# Side-chain changes in a nanobody directed at a putative NAD(P)H nitroreductase

The site on this putative NAD(P)H nitroreductase posed a problem of mixed chemistry. Its helices and loops interspersed hydrophobic side chains with lysines and acidic residues, so a binder had to cover nonpolar surface while accommodating both charges. All structures and binding effects described here were computed, not measured.

Target sequence: MIFDIIKRRRSIFPAQYNDEPISRENIEKVLEAANFAPTHKKTEPWRFKVLQGEAKEKLGLFLSLKYMETDPKPKQFKVEKLIQNPKKAAAVIAICMQRDLQESVPEWEEVAATAMAVQNMWLCCTELGIGSYWSSPGLIKYMGDFFELNTGEVCLGFFYMGYTDEEIPVVSKGPWQEKVTWM

Starting nanobody: QVQLVESGGGSVQAGGSLRLSCAASGSTFGKPKMAWFRQAPGKGREGVAVIKKNPYYADAVKGRFTISQDNAKNTLYLQMNSLKPEDTAMYYCAAEGSPNGKRRSRAIDIDVYWGQGTQVTVSS

A model of the two together, with the target as the first chain:
């Protein structure tokens, strides 16, 4: 049931993925789930850019180039990781946010709505047996050089998707009671 | 549209030298950021060198490879000395370009341009 899916949801990283492709149908289900997220005044700020095949490789090469150009002491293992991670995933979804140009709601509400949309994607992936992970490296500030972003649109990170052959351990959480005040 | 054409690859014995060239043609606005990458058979593509004030080199090629640029000819070079069999790979030139003006589109517009590559084979 839904509670079991919530409890099973985990970050599953590209290094854990096998080579099995994800069907277009399953990617579409994940994106549809995101679109059911709530938004104040129905601004629906989430924008998703789906990368498969060559586009994933181009993303990795772009990120590695930006890292080598901008980092004062680039490390080769990180250059290699930036190249490989998008390639290892069956699909990569760039998570973008379109700010309402009339600013009808505070920006934090639109960031929160986009995060709720991504959480729906993660739960849907968990139900479908698809591993997934939201990465927000500092390099996302350069994504306007990779995509033609609309005015008021920003990239918030990358949602990696892939199947894994690994057994996924149960996650231990701290007590939720410590984060609750009863009034 | 920017096109990149690599040349200068070939077969050489270990210890030999090759000089790769990458000619950039087409419409560019300013000096594009340029780099060399390589991909060995059965391996992932890796960064080799990036042209900047203090050039970046991968650890495996430091002291043996030199990246340089001739802005008047819009050409990037990679001088490869003391070649080793592990340098055998397809070598790619890459350039970052910005689109002229913004587009109103949801289509992916990937601003990194790649050549078709030039093969370097180093025999022992």
């Amino acid at each position: 049931m839904i509670f079991d899916i919530i409890k099973r949801r985990r970050s599953i990283f590209p290094a854990q993925y096998n080579d099995e492709p994800i069907s277009r149908e399953n990617i579409e289900k994940v994106l549809e789930a995101a679109n059911f997220a709530p938004t104040h005044k129905k601004t629906e700020p989430w924008r998703f850019k789906v990368l498969q095949g060559e586009a994933k490789e181009k993303l990795g090469l772009f990120l590695s180039l930006k890292y080598m150009e901008t980092d004062p002491k680039p490390k080769q293992f990180k250059v290699e990781k930036l190249i490989q991670n998008p390639k290892k995933a069956a699909a990569v979804i760039a998570i973008c946010m379109q700010r309402d140009l009339q600013e009808s709601v505070p920006e934090w509400e639109e960031v929160a709505a986009t995060a709720m949309a991504v959480q729906n994607m993660w739960l849907c992936c968990t139900e479908l047996g698809i591993g997934s992970y939201w990465s927000s490296p500092g390099l996302i500030k350069y994504m306007g050089d990779f995509f033609e972003l609309n005015t008021g649109e920003v990239c918030l990170g990358f949602f990696y998707m892939g199947y894994t052959d690994e057994e996924i351990p149960v996650v231990s959480k701290g007590p939720w009671q410590e984060k609750v005040t009863w009034m | 549209q920017v096109q990149l054409v690599e040349s200068g690859g070939g077969s050489v014995q270990a210890g030999g030298s090759l000089r790769l060239s990458c000619a950039a043609s087409g419409s560019t606005f300013g000096k594009p950021k340029m780099a060399w990458f390589r991909q060995a058979p059965g391996k992932g593509r890796e960064g080799v060198a990036v042209i900047k004030k203090n050039p970046y080199y991968a650890d495996a090629v430091k002291g043996r490879f030199t990246i340089s640029q001739d802005n008047a000819k819009n050409t990037l070079y990679l001088q490869m000395n003391s070649l080793k069999p592990e340098d055998t790979a397809m070598y790619y030139c890459a350039a970052e370009g910005s689109p002229n003006g913004k587009r109103r589109s949801r289509a992916i517009d990937i601003d990194v341009y790649w050549g078709q590559g030039t093969q370097v084979t180093v025999s022992s």

Numbering is sequential along each chain. Every change was made in the nanobody and compared with the running best, initially the starting design.

## Round 1: Ile108Phe

Ile108, in CDR3, only grazed target Val50 and Leu51. Phenylalanine was predicted to leave binding essentially unchanged and was not kept. Its ring met target Phe147, but contacts elsewhere with target Leu61 and Asp145 were lost, perhaps offsetting the gain.

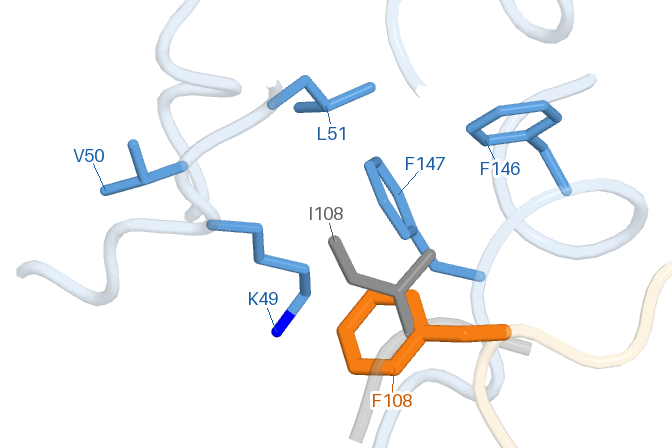
Ile108Phe near target Val50, Leu51 and Phe147, with the old side chain gray, the new one orange and target residues blue. These views use one predicted model apiece and draw its polar contacts as dashes; the text follows the consensus of the predictions, so the two can differ.

## Round 2: Ile108Leu

Leucine next replaced the same loosely engaged isoleucine. The variant ranked about level, and Ile108 stayed. Leucine also reached target Phe147, suggesting that this contact offered little net benefit.

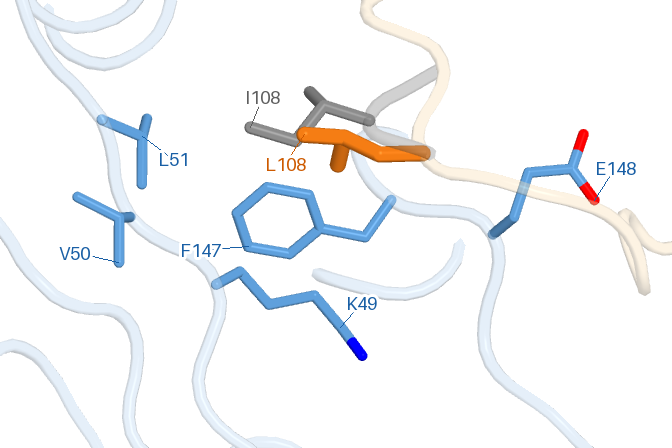
Ile108Leu near target Val50, Leu51 and Phe147.

## Round 3: Val112Leu

Val112, in CDR3, rested against target Phe62. Leucine was predicted to improve binding and entered the running best. It additionally reached target Lys58 and Phe146, while the pose shifted and hydrogen bonds formed elsewhere to target Glu69 and Gln76. Either the longer reach or the repositioning could have helped.

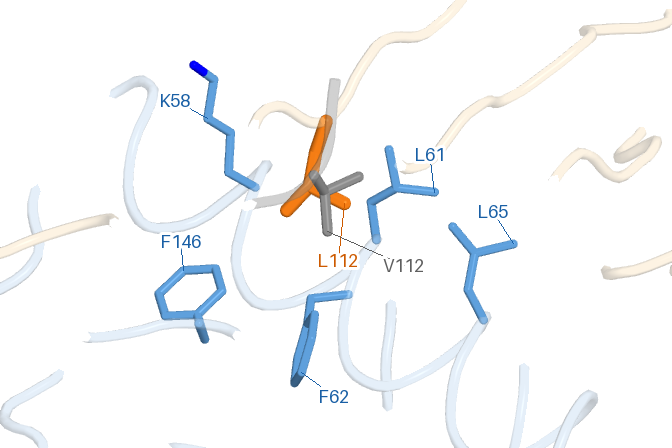
Val112Leu with target Lys58, Phe62 and Phe146.

## Round 4: Asp109Lys

Asp109, in CDR3, formed a backbone-to-backbone hydrogen bond with target Phe146 and lay against target Phe147 and the like-charged Glu148. Lysine was expected to enhance affinity and was carried forward. It preserved that bond, added one to the backbone of target Gly144 and contacted Asp145. Relief of repulsion beside this acidic stretch probably contributed.

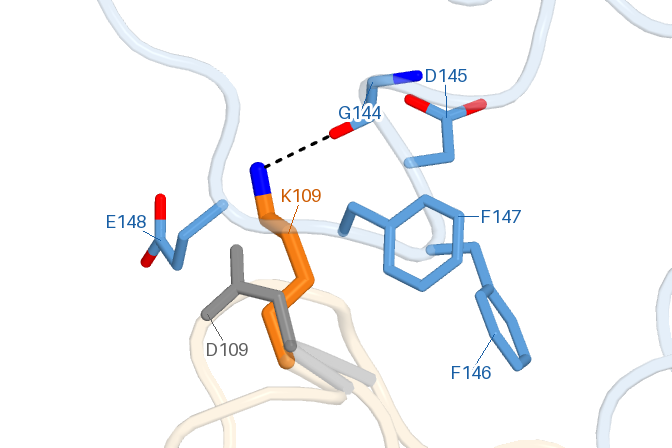
Asp109Lys beside target Gly144 through Glu148.

## Round 5: Ile110Phe

Ile110, in CDR3, contacted target Phe62, Asp145 and Phe146. Phenylalanine was predicted to impair binding severely and was discarded. The ring spread onto target Lys58, Leu61 and Leu65, while binder Leu112 lost target Lys58 and Phe146, suggesting that the added bulk crowded its neighbor.

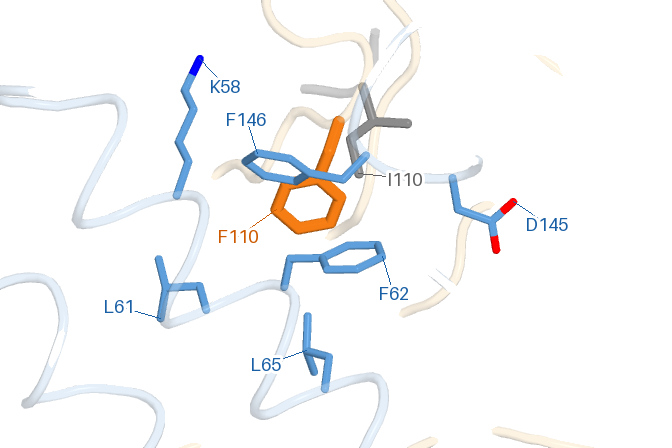
Ile110Phe among target Lys58, Leu61, Phe62, Leu65 and Phe146.

## Round 6: Leu112Met

Leu112 lay against target Lys58, Leu61, Phe62 and Phe146. Methionine was predicted to be tolerated without benefit, so leucine remained. Target Phe146 slipped out of reach, but binder Asp111 gained a possibly compensating salt bridge to target Lys58.

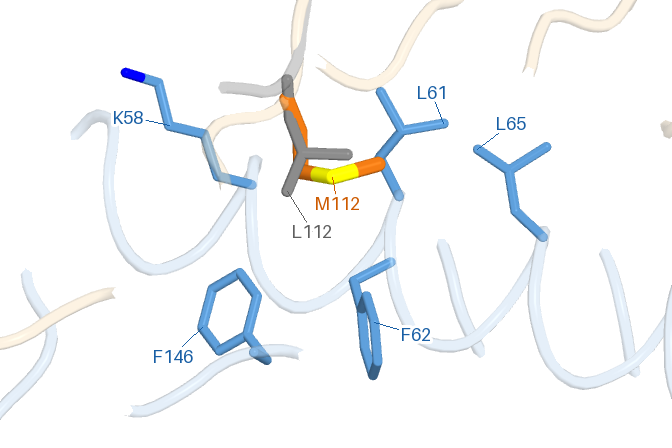
Leu112Met with target Lys58, Leu61, Phe62 and Phe146.

## Round 7: Lys109Phe

Lys109 ran along target Asp145 to Glu148, hydrogen-bonding to the Gly144 and Phe146 backbones. With phenylalanine the design ranked far worse, and lysine was retained. The ring merely brushed target Phe146 and both bonds disappeared, implying that this site needed a flexible, polar side chain.

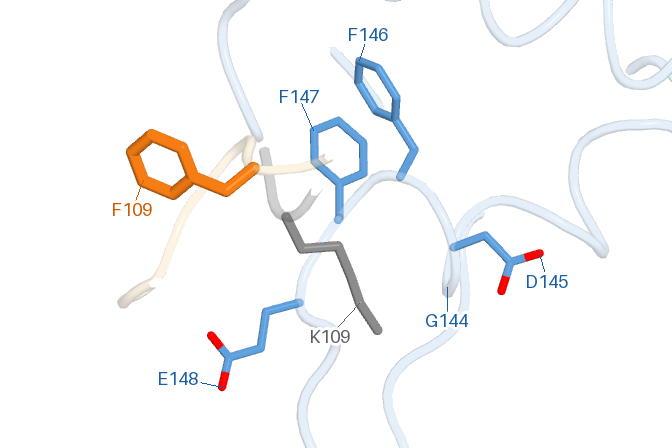
Lys109Phe beside target Gly144 through Glu148.

## Round 8: Val50Thr

Binder Val50, in CDR2, touched target Met68. Threonine was predicted to diminish binding and was dropped. The contact persisted, so the likely cost was placing an unpartnered hydroxyl against a nonpolar side chain.

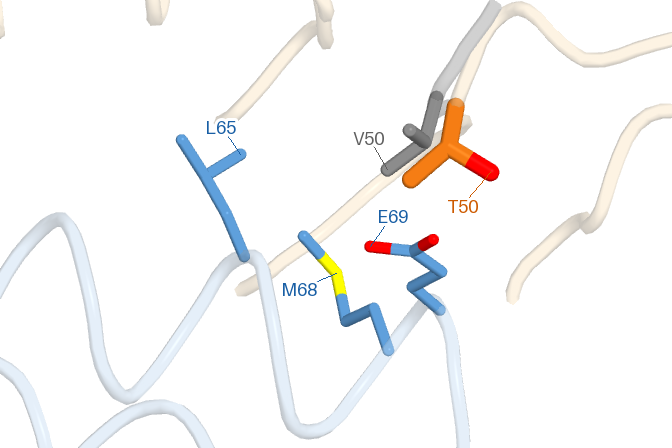
Val50Thr near target Leu65, Met68 and Glu69.

## Round 9: Ala35Asn/Val50Tyr

Ala35, in CDR1, scarcely reached target Leu65, while binder Val50 met target Met68. The pair was expected to reduce affinity and was not adopted. Asn35 remained marginal. Tyr50 added contact with target Leu65 and hydrogen-bonded to Glu69, but binder Lys33 lost its packing against that glutamate. Crowding was plausible, although neither change was tested alone.

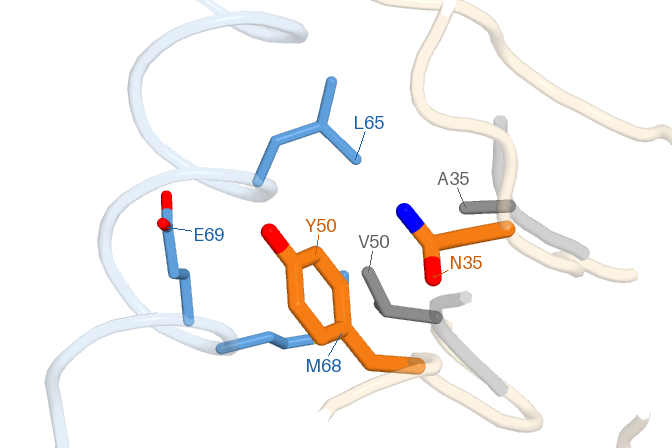
Val50Tyr and Ala35Asn near target Leu65, Met68 and Glu69.

## Round 10: Val50Leu/Lys109Gln

These changes replaced the valine on target Met68 and the lysine bonded to the target's Gly144 and Phe146 backbones. Predicted binding hardly moved, and neither was kept. Leu50 extended to target Leu65 and Glu69, while Gln109 retained both bonds and added others to the Asp145 and Phe147 backbones. Hydrogen bonding may therefore have sufficed at 109 without positive charge, unless the changes offset each other.

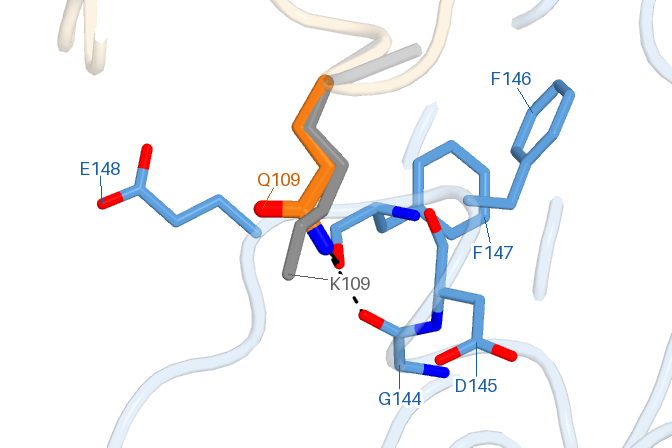
Lys109Gln beside target Gly144 through Glu148.

## Round 11: Lys33Thr/Leu112Val

Lys33, in CDR1, formed a salt bridge with target Glu69 but sat near target Lys66, and Leu112 bridged target Phe146 and the helix bearing Phe62. The variant ranked about the same, leaving the running best in place. Thr33 hydrogen-bonded to Glu69, Val112 lost Phe146, and binder Glu96 gained a salt bridge to Lys66. Reduced repulsion may have balanced the losses.

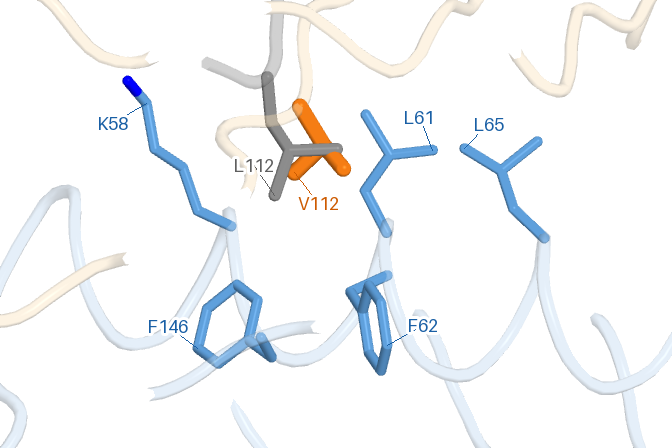
Leu112Val with target Lys58, Leu61, Phe62 and Phe146.

## Round 12: Leu112Arg

Arginine replaced the leucine lying on target Lys58, Leu61, Phe62 and Phe146. The change was predicted to be highly damaging and was rejected. Arginine touched the same residues, so the penalty probably came from confining a large, positive group among hydrophobic side chains and a lysine.

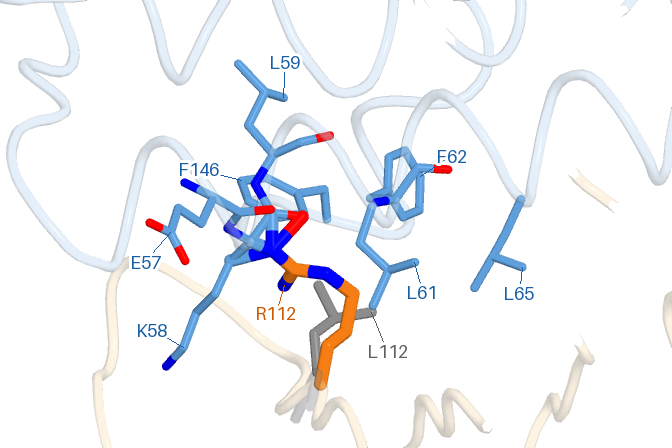
Leu112Arg among target Lys58, Leu61, Phe62 and Phe146.

## Round 13: Ala35Leu/Tyr56Phe

Ala35 lay at the fringe of target Leu65, while Tyr56, in CDR2, contacted target Met68 and Pro74 and hydrogen-bonded to Gln76. Together the changes were expected to reduce affinity sharply, and both were abandoned. Phe56 lost the hydrogen bond, and Leu35 engaged Leu65 as binder Phe37 lost it. Either disturbance could have been responsible.

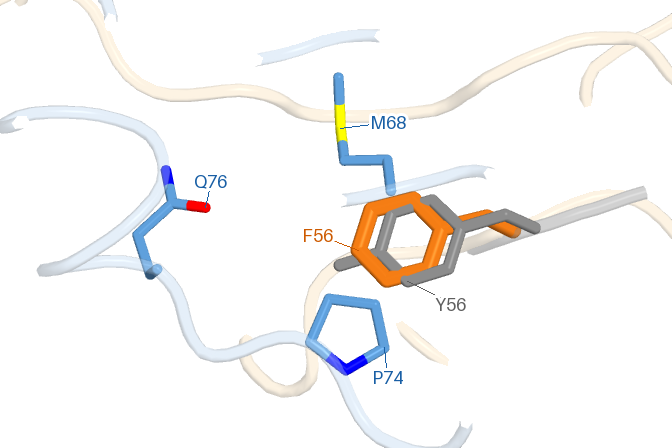
Tyr56Phe with target Met68, Pro74 and Gln76.

## Round 14: Tyr56Met

The tyrosine contacting target Met68, Pro74 and Gln76 was next changed alone. Methionine was predicted to be neutral, and tyrosine stayed. Packing on Met68 and Pro74 survived without the Gln76 hydrogen bond. That bond thus seemed dispensable, which cast suspicion on Leu35 in the preceding round.

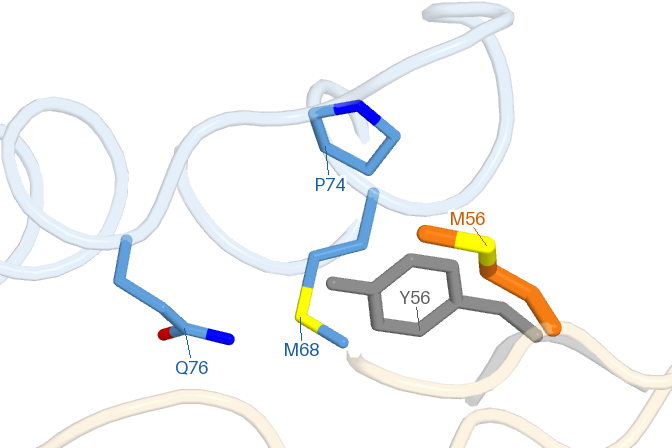
Tyr56Met with target Met68, Pro74 and Gln76.

## Round 15: Tyr56Asn/Leu112Asn

Asparagines replaced Tyr56, on target Met68, Pro74 and Gln76, and Leu112, on target Lys58, Leu61, Phe62 and Phe146. The combination was predicted to boost binding and became the running best. Asn56 hydrogen-bonded to the backbones of target Met68 and Asp71. Asn112 gave up both phenylalanines, stayed against Lys58 and Leu61, and hydrogen-bonded to Lys58 through side chain and backbone. Short amides apparently suited the accessible target backbone, though neither could be credited individually.

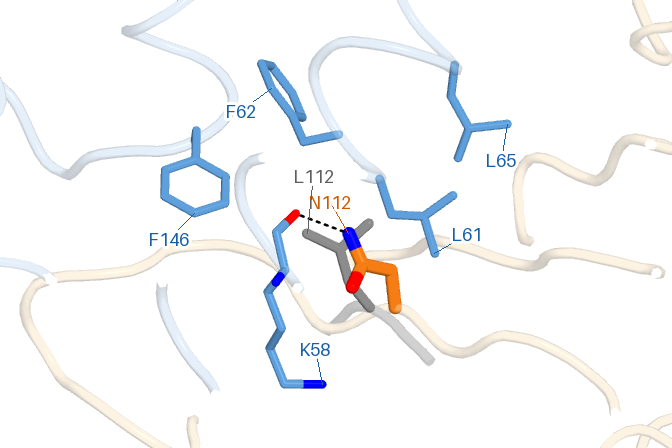
Leu112Asn with target Lys58, Leu61 and Phe62.

## Round 16: Asp111Ile

Asp111, in CDR3, now formed a salt bridge with target Lys58. The isoleucine variant ranked far worse, so aspartate remained. No reliable binding arrangement emerged, leaving loss of the charge pair a plausible but unconfirmed cause.

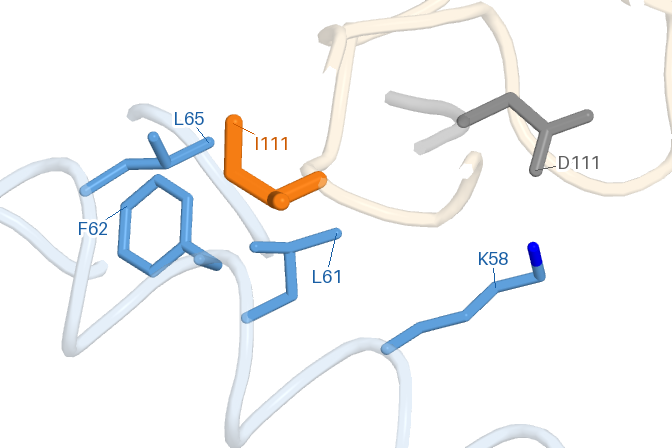
Asp111Ile laid onto the earlier design's pose, near target Lys58 and Leu61.

## Round 17: Gly97Arg/Ile110Val

In CDR3, Gly97 had no consistent target contact, and Ile110 touched target Phe146. The pair made little difference to predicted affinity and was not retained. Arg97 likewise found no stable partner, while Val110 contacted target Phe62 and Phe146, suggesting that a compact aliphatic side chain sufficed.

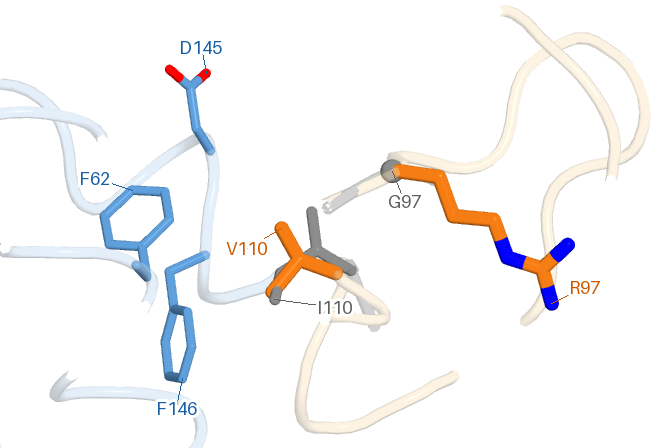
Ile110Val and Gly97Arg, with target Phe62, Asp145 and Phe146.

## The resulting design

The best design overall, from round 15, carried Tyr56Asn/Asp109Lys/Val112Asn relative to the start. It ranked far better than the starting nanobody, and its interface was predicted with confidence.

Final nanobody: QVQLVESGGGSVQAGGSLRLSCAASGSTFGKPKMAWFRQAPGKGREGVAVIKKNPNYADAVKGRFTISQDNAKNTLYLQMNSLKPEDTAMYYCAAEGSPNGKRRSRAIKIDNYWGQGTQVTVSS

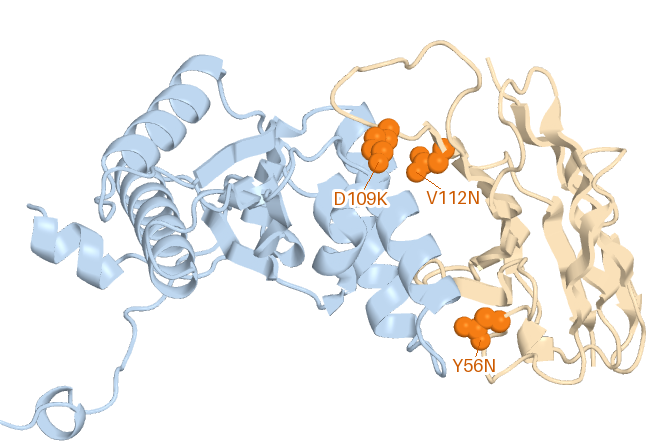
The final complex, with the target pale blue, the binder pale orange and side chains differing from the start as orange spheres.

## What the target asked of a binder

CDR3 positions 109 to 112 carried much of the modelled interface. The predictions favored a flexible hydrogen-bond donor at 109, a compact aliphatic residue at 110 against target Phe146, and aspartate at 111 opposite target Lys58. Position 112 accepted moderately sized, uncharged residues, with asparagine there and at 56 giving the best-ranked combination. Position 50 preferred an aliphatic residue against target Met68, while 108 tolerated different hydrophobic side chains.

Framework residues Phe37 and Trp114 covered target Leu61, Leu65, Val79 and Ile83, and binder Arg103 and Arg104 paired with target Glu148 and Glu54, although these positions were never varied.

The predictions argued against phenylalanine at 109 or 110, aspartate at 109, isoleucine at 111, arginine at 112, threonine at 50 and, less certainly, tyrosine at 50 or enlargement of Ala35. On the whole, they favored matched charges and hydrogen bonds to the target backbone over added bulk.